# Side-chain replacements in a nanobody directed at a SirA-like protein

The target was a SirA-like protein from Bacillales: MSIKKQDQVLVSGSLDVRGESCPYPELYTLDAIKQLESGQILEVIADCPQSFINVPESAEKHGHKVLNTVKNGSTSYFYIQVK

The starting binder was a nanobody (VHH): QVQLVESGGALVQPGGSLRLSCAASGFTSSIIATRWYRQAPGKEREWVAAIHRIDSATTYEDSVKGRFTISRDDARNTVYLQMNSLKPEDTAVYYCAARTFSFDASPYNEENYQHWGQGTQVTVSS

Predicted structure:
Amino acid sequence: MSIKKQDQVLVSGSLDVRGESCPYPELYTLDAIKQLESGQILEVIADCPQSFINVPESAEKHGHKVLNTVKNGSTSYFYIQVK
Amino acid sequence: QVQLVESGGALVQPGGSLRLSCAASGFTSSIIATRWYRQAPGKEREWVAAIHRIDSATTYEDSVKGRFTISRDDARNTVYLQMNSLKPEDTAVYYCAARTFSFDASPYNEENYQHWGQGTQVTVSS
């Protein structure tokens, strides 16, 4: 489906794992991805410092595409397209 | 959406035991963790115990360690809190809460990620 995009990525699901300690942001990201279809986009919101590296790295290791990573203070936003 | 219903609260004597249940319905596969909280009269709600769906790892607040056990039954979509060696200070309304991911592209709303039951009363008294 063609989607008009201005300044935002259209997401199919959103996961808020702020307050979760390692390794749960990474693990729940992979789990949520399993519940989406190929090509769909997951937003992940996390505030564990290690998640800035671990979430996108783990998604790419499993073949998914990290479209964008945004950091705002201690909070990170990841946009991951499912393989 | 996810809906939670607590049950099992009762009046018990000190030293007694109870098992609370938190039955989940709706999109239960979206649940990442289930937690028990409690709120005693005149006090703030406090965290008690948690269980993570993905690996069943459990954690406990210090004052309940060794006395309370959180567990789950996937077939029934139910999380339990087994409370042993109950003390008067355990008297509270106990709430279960589920943290979930959302399939919704709507603007952020905490209610899409955190779901609460209505609570069940536990009273420990002679």

Both chains are numbered sequentially, without an antibody numbering scheme. No binder was made or assayed, and all structures and binding effects were computed.

The modelled site combined a helical face of the target, bearing Tyr24, Leu27, Tyr28, Asp31 and Gln35, with a strand bearing Ser14, Leu15 and Asp16. The binder's first two recognition loops, CDR1 and CDR2, met the helical face, CDR3 reached both helix and strand, and binder Arg35 formed a salt bridge with target Glu20. Each step modified the working design, the best obtained so far, and was judged against it.

## Step 1: S29F and S30T

Checked in silico, the CDR1 replacements S29F and S30T looked like a downgrade and were discarded. The backbone of binder Ser29 had hydrogen-bonded to target Gln35, which Ser30 only grazed. A bulky ring could have displaced that backbone, but the variant could not be placed reliably, and neither replacement was isolated.

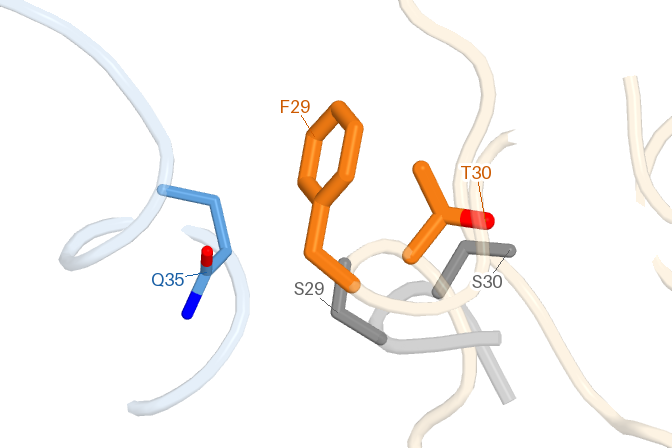
S29F and S30T near target Gln35, with old side chains in gray, new ones in orange and target residues in blue. The close-ups each come from a single predicted structure, whose polar contacts are dashed; the text counts only contacts that most of the models share.

## Step 2: F101Q and F103L

With F101Q and F103L in CDR3, the binder likely ranked below the working design, which was retained. Binder Phe101 had rested against target Ser14, Ala32 and Gln35, and Phe103 against target Gln35 and Leu36. Polar glutamine and smaller leucine may have covered this partly nonpolar patch less well, although their positions were uncertain.

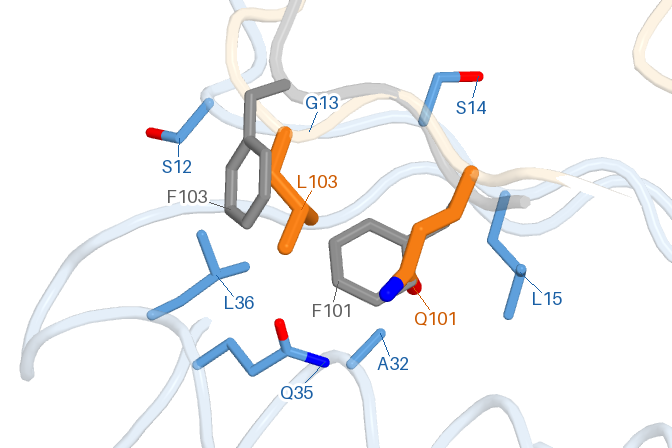
F101Q and F103L with target residues including Ser14, Ala32, Gln35 and Leu36.

## Step 3: A57Y and R99I

With A57Y in CDR2 and R99I in CDR3, the binder was expected to bind less tightly, and the pair was dropped. Binder Ala57 had merely brushed target Tyr24, whereas Arg99 held target Asp16 through packing, a salt bridge and a hydrogen bond to its backbone. An isoleucine side chain can supply neither polar interaction, a plausible cost, though no dependable complex emerged.

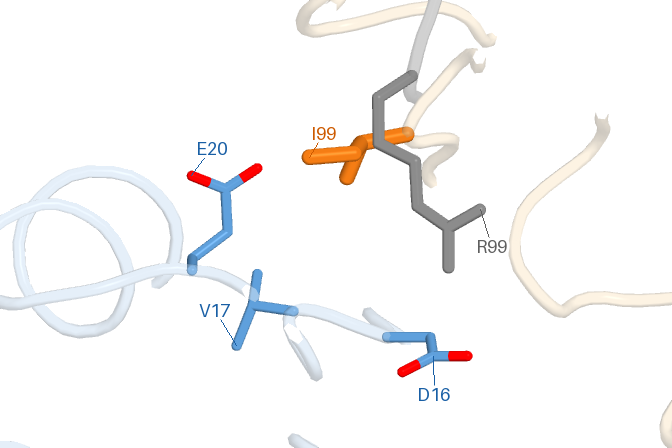
R99I with target Asp16, Val17 and Glu20.

## Step 4: Y108R

With the working design as the baseline, Y108R in CDR3 left predicted affinity about the same and was not adopted. Binder Tyr108 had hydrogen-bonded to target Asp16 and Arg18 and lain against Asp16 and Ile45. Arginine instead formed a salt bridge with target Glu43 and leaned on target Tyr77, apparently an exchange of similar value.

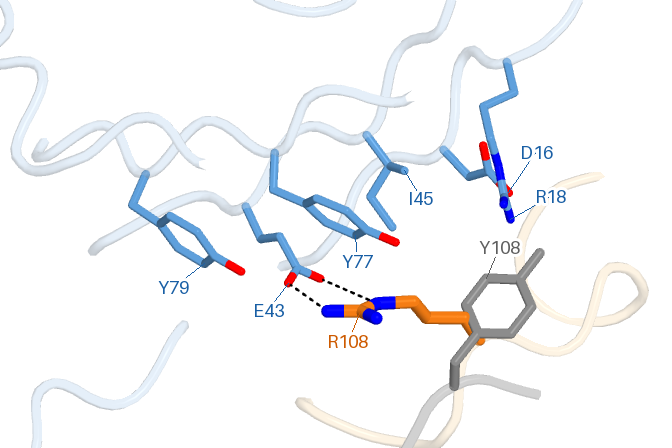
Y108R with target Asp16, Arg18, Glu43, Ile45, Tyr77 and Tyr79.

## Step 5: A33I and Y108R

Combining A33I in CDR1 with Y108R probably improved binding in the model, and this variant became the working design. Binder Arg108 again met target Glu43 and Tyr77, now also hydrogen-bonding to Tyr79. Binder position 33 traded a faint contact with target Tyr28 for one with Glu20, while binder Tyr113 lost its packing against target Leu15. Since Y108R alone had been neutral, the gain appeared to depend on Ile33, whose marginal contact did not explain it.

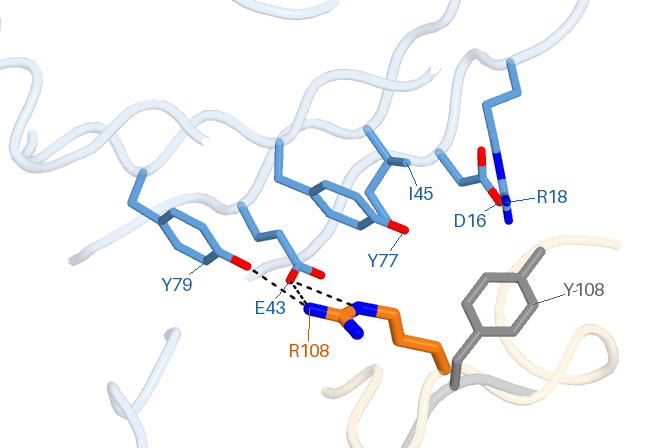
Y108R in the double variant, with target residues including Glu43, Tyr77 and Tyr79.

## Step 6: R99A and F103Y

Evaluated computationally, R99A and F103Y in CDR3 looked like a large downgrade and were rejected. Alanine removed the charged group that had engaged target Asp16, while tyrosine added a hydroxyl to the ring beside target Leu36. No reliable pose emerged, but the parallel with step 3 suggested that losing binder Arg99 contributed.

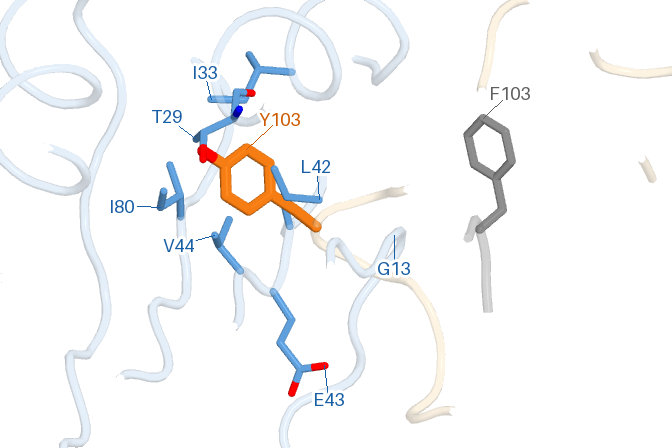
F103Y laid onto the earlier design's pose, with target residues including Gly13, Ile33 and Leu42.

## Step 7: S30D and I33L

With S30D and I33L in CDR1, the binder likely ranked far below the working design and was set aside. Binder Ser30 and Ile33 had only skimmed target Gln35 and Glu20, respectively, so the old contacts offered little explanation, and the new ones were undetermined. Either the added negative charge or leucine's different branching might have disturbed the loop.

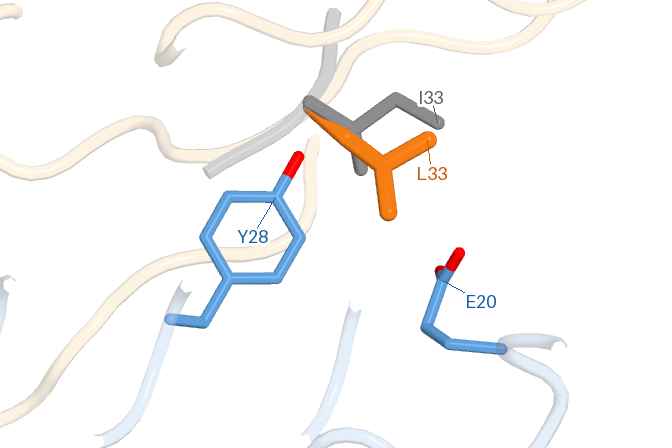
I33L with target Glu20 and Tyr28.

## Step 8: S29R and S30K

With S29R and S30K in CDR1, the binder was expected to bind much less tightly, so both serines stayed. Binder Ser29 now hydrogen-bonded to target Gln35 through both backbone and side chain, while Ser30 remained peripheral. The variant's placement was uncertain, but, as in step 1, larger residues may have fitted this stretch poorly.

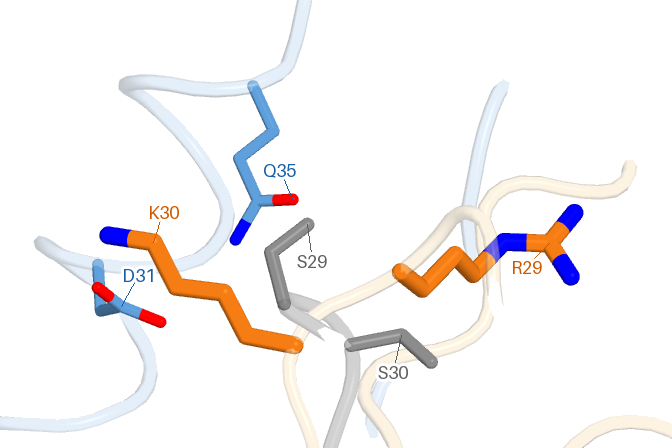
S29R and S30K laid onto the earlier design's pose, with target Asp31 and Gln35.

## Step 9: R53L

Relative to the working design, R53L in CDR2 sharply lowered predicted affinity and was not kept. Binder Arg53 had formed a salt bridge with target Asp31 and, through its backbone, a hydrogen bond with target Tyr28. Leucine cannot pair with a carboxylate, making the lost charge a likely cause, although no trustworthy complex was obtained.

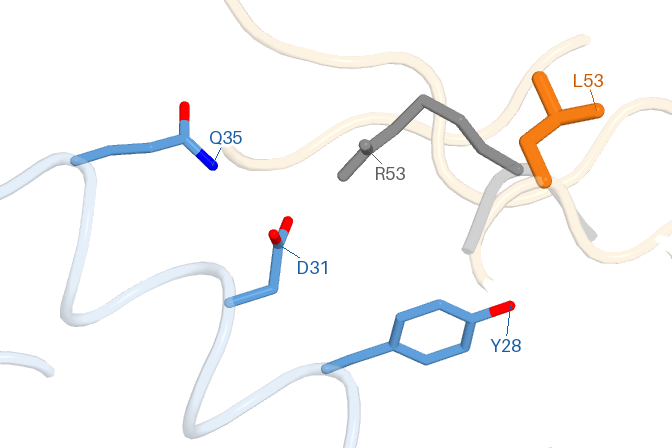
R53L with target Tyr28, Asp31 and Gln35.

## Step 10: H52F and F103G

H52F in CDR2 with F103G in CDR3 probably impaired modelled binding severely, and both were discarded. Binder His52 had lain against target Tyr24, and Phe103 against target Leu36. The pair removed histidine's polar nitrogens and left flexible glycine in place of a ring. The resulting geometry was unclear, and this step could not separate the two effects.

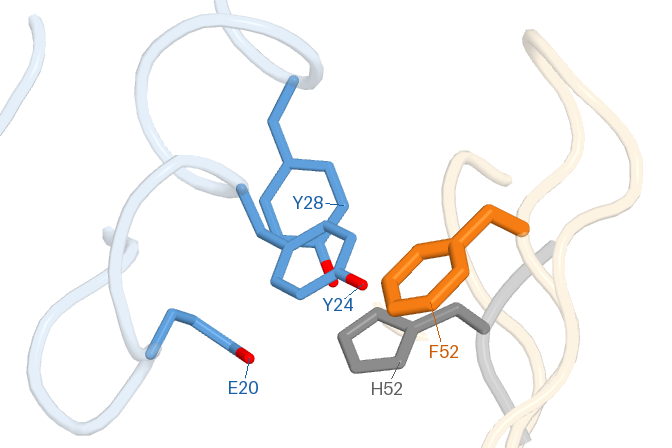
H52F in the double variant, with target Glu20, Tyr24 and Tyr28.

## Step 11: H52R

Examined in silico, H52R in CDR2 looked like a major downgrade, and histidine was retained. No convincing arrangement replaced the packing of binder His52 against target Tyr24. Long, charged arginine may have been unable to occupy the space of a compact ring, despite the acidic residues on this target.

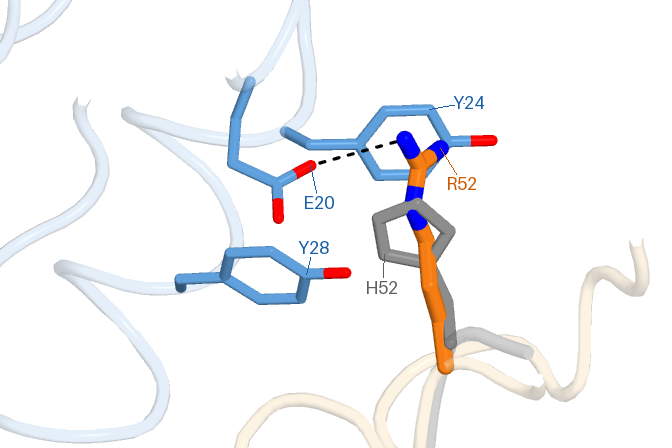
H52R with target Glu20, Tyr24 and Tyr28.

## Step 12: I33V

With I33V in CDR1, the binder likely ranked above the working design, which it replaced. Valine, like isoleucine, scarcely reached target Glu20, but binder Tyr113 regained its packing against target Leu15. Valine keeps isoleucine's branch at the beta carbon with one carbon fewer, so it may have supported the loop while letting neighbouring residues settle closer to the target.

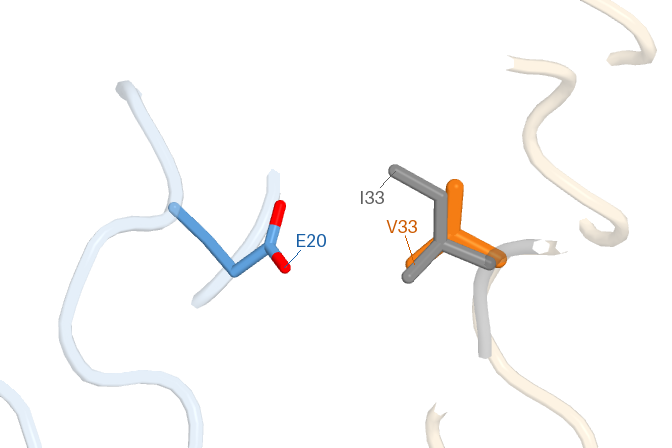
I33V with target Glu20.

## Step 13: S102T and F103T

With S102T and F103T in CDR3, the binder was expected to bind more tightly, and both were carried forward. Binder Thr102 preserved the backbone-to-backbone hydrogen bond with target Ser14 and added packing there, plausibly through its extra methyl group. Thr103 only brushed target Ser12, Gly13 and Leu36, and binder Arg108 lost its packing against target Tyr77. The ring of binder Phe103 was thus dispensable in this setting, although neither threonine could be credited alone.

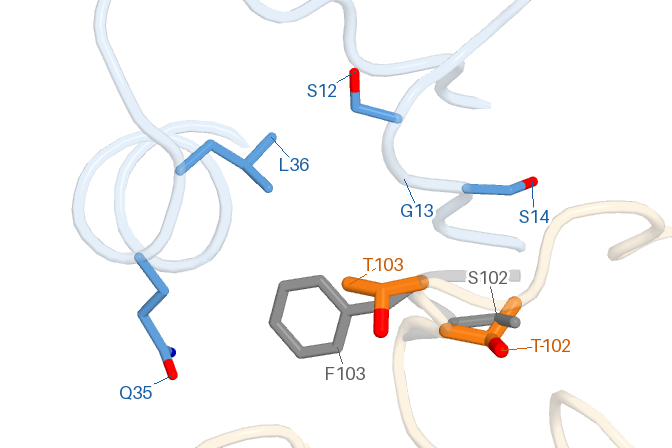
S102T and F103T with target Ser12, Gly13, Ser14, Gln35 and Leu36.

## Step 14: I54V and R108G

Against the working design, I54V in CDR2 and R108G in CDR3 greatly reduced computed affinity and were rejected. Binder Ile54 had nestled among target Tyr24, Leu27 and Tyr28, its backbone hydrogen-bonding to Tyr28. Valine offered less nonpolar surface, and glycine could not maintain the salt bridge to target Glu43. Either loss could have mattered in a variant that found no well-defined pose.

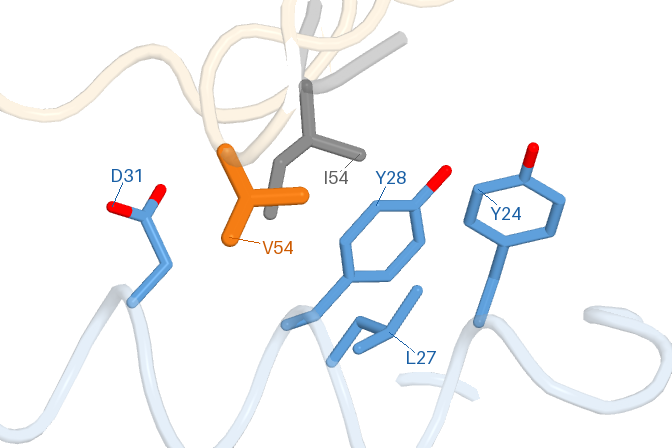
I54V with target Tyr24, Leu27, Tyr28 and Asp31.

## Step 15: R53S and R108Q

R53S in CDR2 and R108Q in CDR3 probably weakened modelled binding greatly, so both arginines remained. The salt bridges to target Asp31 and Glu43 disappeared, leaving binder Ser53 grazing target Tyr28 and binder Gln108 without a stable partner. Binder Ser29 also lost its hydrogen bonds to target Gln35. Binder Phe101 gained packing against target Gly13, Ser14 and Leu42, and binder Glu110 no longer crowded the like-charged target Asp16, but these changes apparently did not compensate.

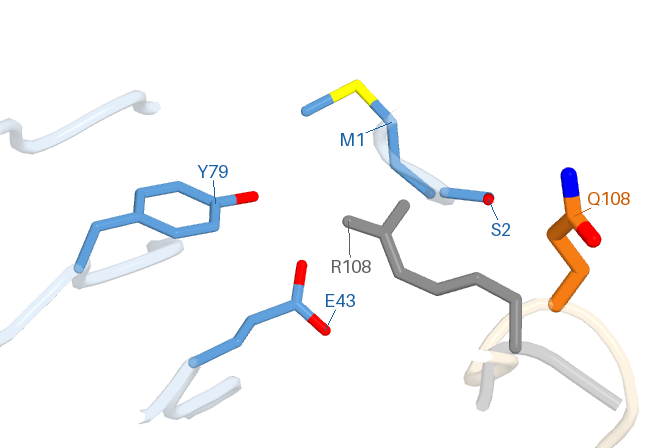
R108Q with target Met1, Ser2, Glu43 and Tyr79.

## Step 16: H52F

Checked alone in silico, H52F in CDR2 looked like a large downgrade and was dropped. It could therefore have accounted for step 10 without F103G. Although phenylalanine could in principle pack against target Tyr24, it yielded no credible complex, suggesting that histidine's smaller size or polarity mattered beyond aromaticity.

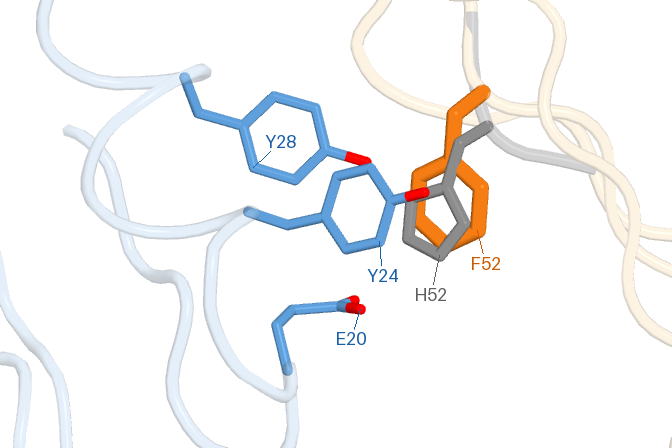
H52F with target Glu20, Tyr24 and Tyr28.

## Step 17: D104S and R108Y

With D104S and R108Y in CDR3, the binder likely ranked far below the working design and was discarded. Binder Asp104 had lacked a persistent contact, and serine just reached target Ser2. The restored tyrosine lost the salt bridge to target Glu43 without recovering its original partners. In a shifted pose, binder Arg99 gained a salt bridge to target Glu20, but binder Ser29 and Ile32 lost their respective holds on target Gln35 and Leu15. Given the neutral exchange in step 4, D104S or the intervening replacements may have contributed.

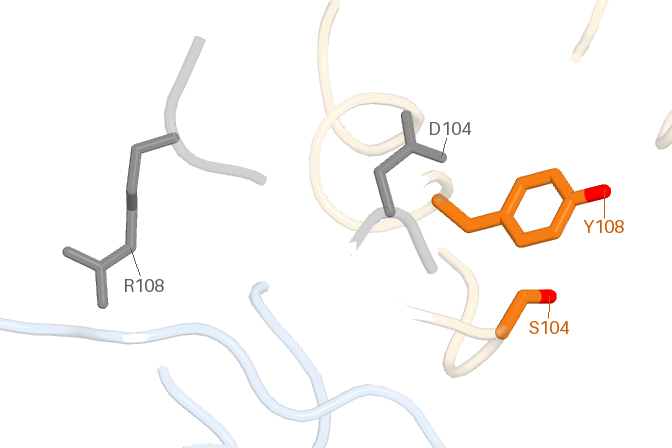
R108Y and D104S with the old binder laid onto the new pose, and no target residue near enough to draw.

## Step 18: I32F and R99L

With I32F in CDR1 and R99L in CDR3, the binder was expected to bind far less tightly, and neither was kept. Binder Ile32 had packed against target Leu15 and Tyr28, with a backbone hydrogen bond to the latter. Phenylalanine may have crowded this junction of strand and helix, while leucine could not pair with target Asp16. The variant's pose was too uncertain to distinguish these explanations.

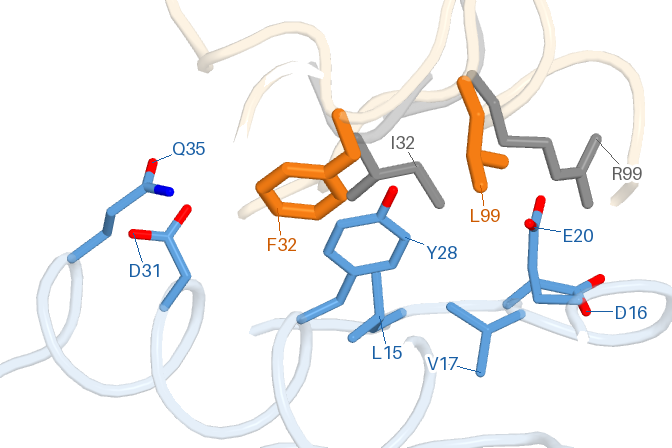
I32F and R99L with target residues including Leu15, Asp16 and Tyr28.

## Step 19: R99T and Y113H

Compared with the working design, R99T and Y113H in CDR3 steeply lowered predicted affinity and were rejected. Binder Thr99 made no lasting contact, giving up arginine's hold on target Asp16. Binder His113 still lay against target Ser14 and Asp16 but lacked tyrosine's hydrogen bond to Ser14, and binder Thr102 lost its packing there. Both shorter side chains may have loosened the grip on the strand.

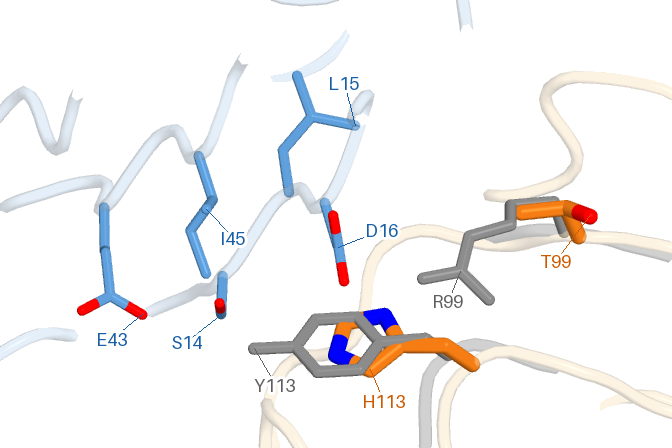
Y113H and R99T with target residues including Ser14, Leu15 and Asp16.

## The design carrying A33V, S102T, F103T and Y108R

The best design came from step 13. It was predicted to rank far above the start, with a moderately confident interface.

Its sequence was: QVQLVESGGALVQPGGSLRLSCAASGFTSSIIVTRWYRQAPGKEREWVAAIHRIDSATTYEDSVKGRFTISRDDARNTVYLQMNSLKPEDTAVYYCAARTFTTDASPRNEENYQHWGQGTQVTVSS

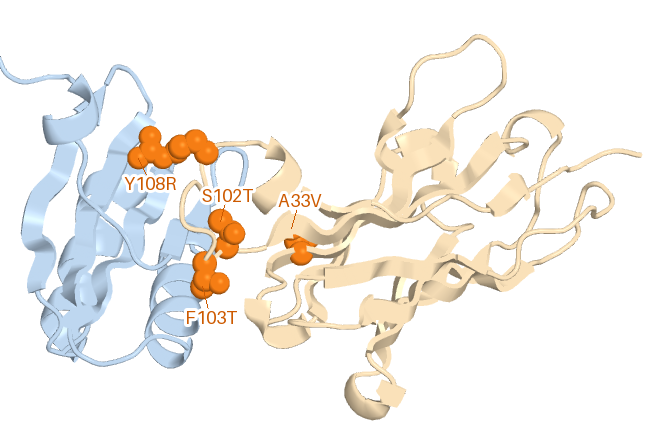
The final complex, with the target pale blue, the binder pale orange and side chains differing from the start as orange spheres.

## What the target asked of a binder

The predictions favored arginines facing the target's acidic residues, with binder positions 35, 53, 99 and 108 paired to target Glu20, Asp31, Asp16 and Glu43, respectively. Support was clearest for Arg53. Arg99 was replaced only alongside other residues, always unfavorably, while Arg108 was neutral when introduced alone and Arg35 was never varied.

Against the helical face, the favored binder kept compact His52, aliphatic Ile32 and Ile54, and the hydrogen-bonding residues Ser29 and Asp55, with small, branched valine at position 33. Along the strand, it used aromatic Phe101 and Tyr113 and threonines at 102 and 103, preserving the backbone pairing with target Ser14.

The predictions disfavored phenylalanine or arginine at binder position 52 and leucine at 53. On the weaker evidence of paired replacements, they also argued against enlarging binder Ser29 and Ser30 or removing the positive charge at 99.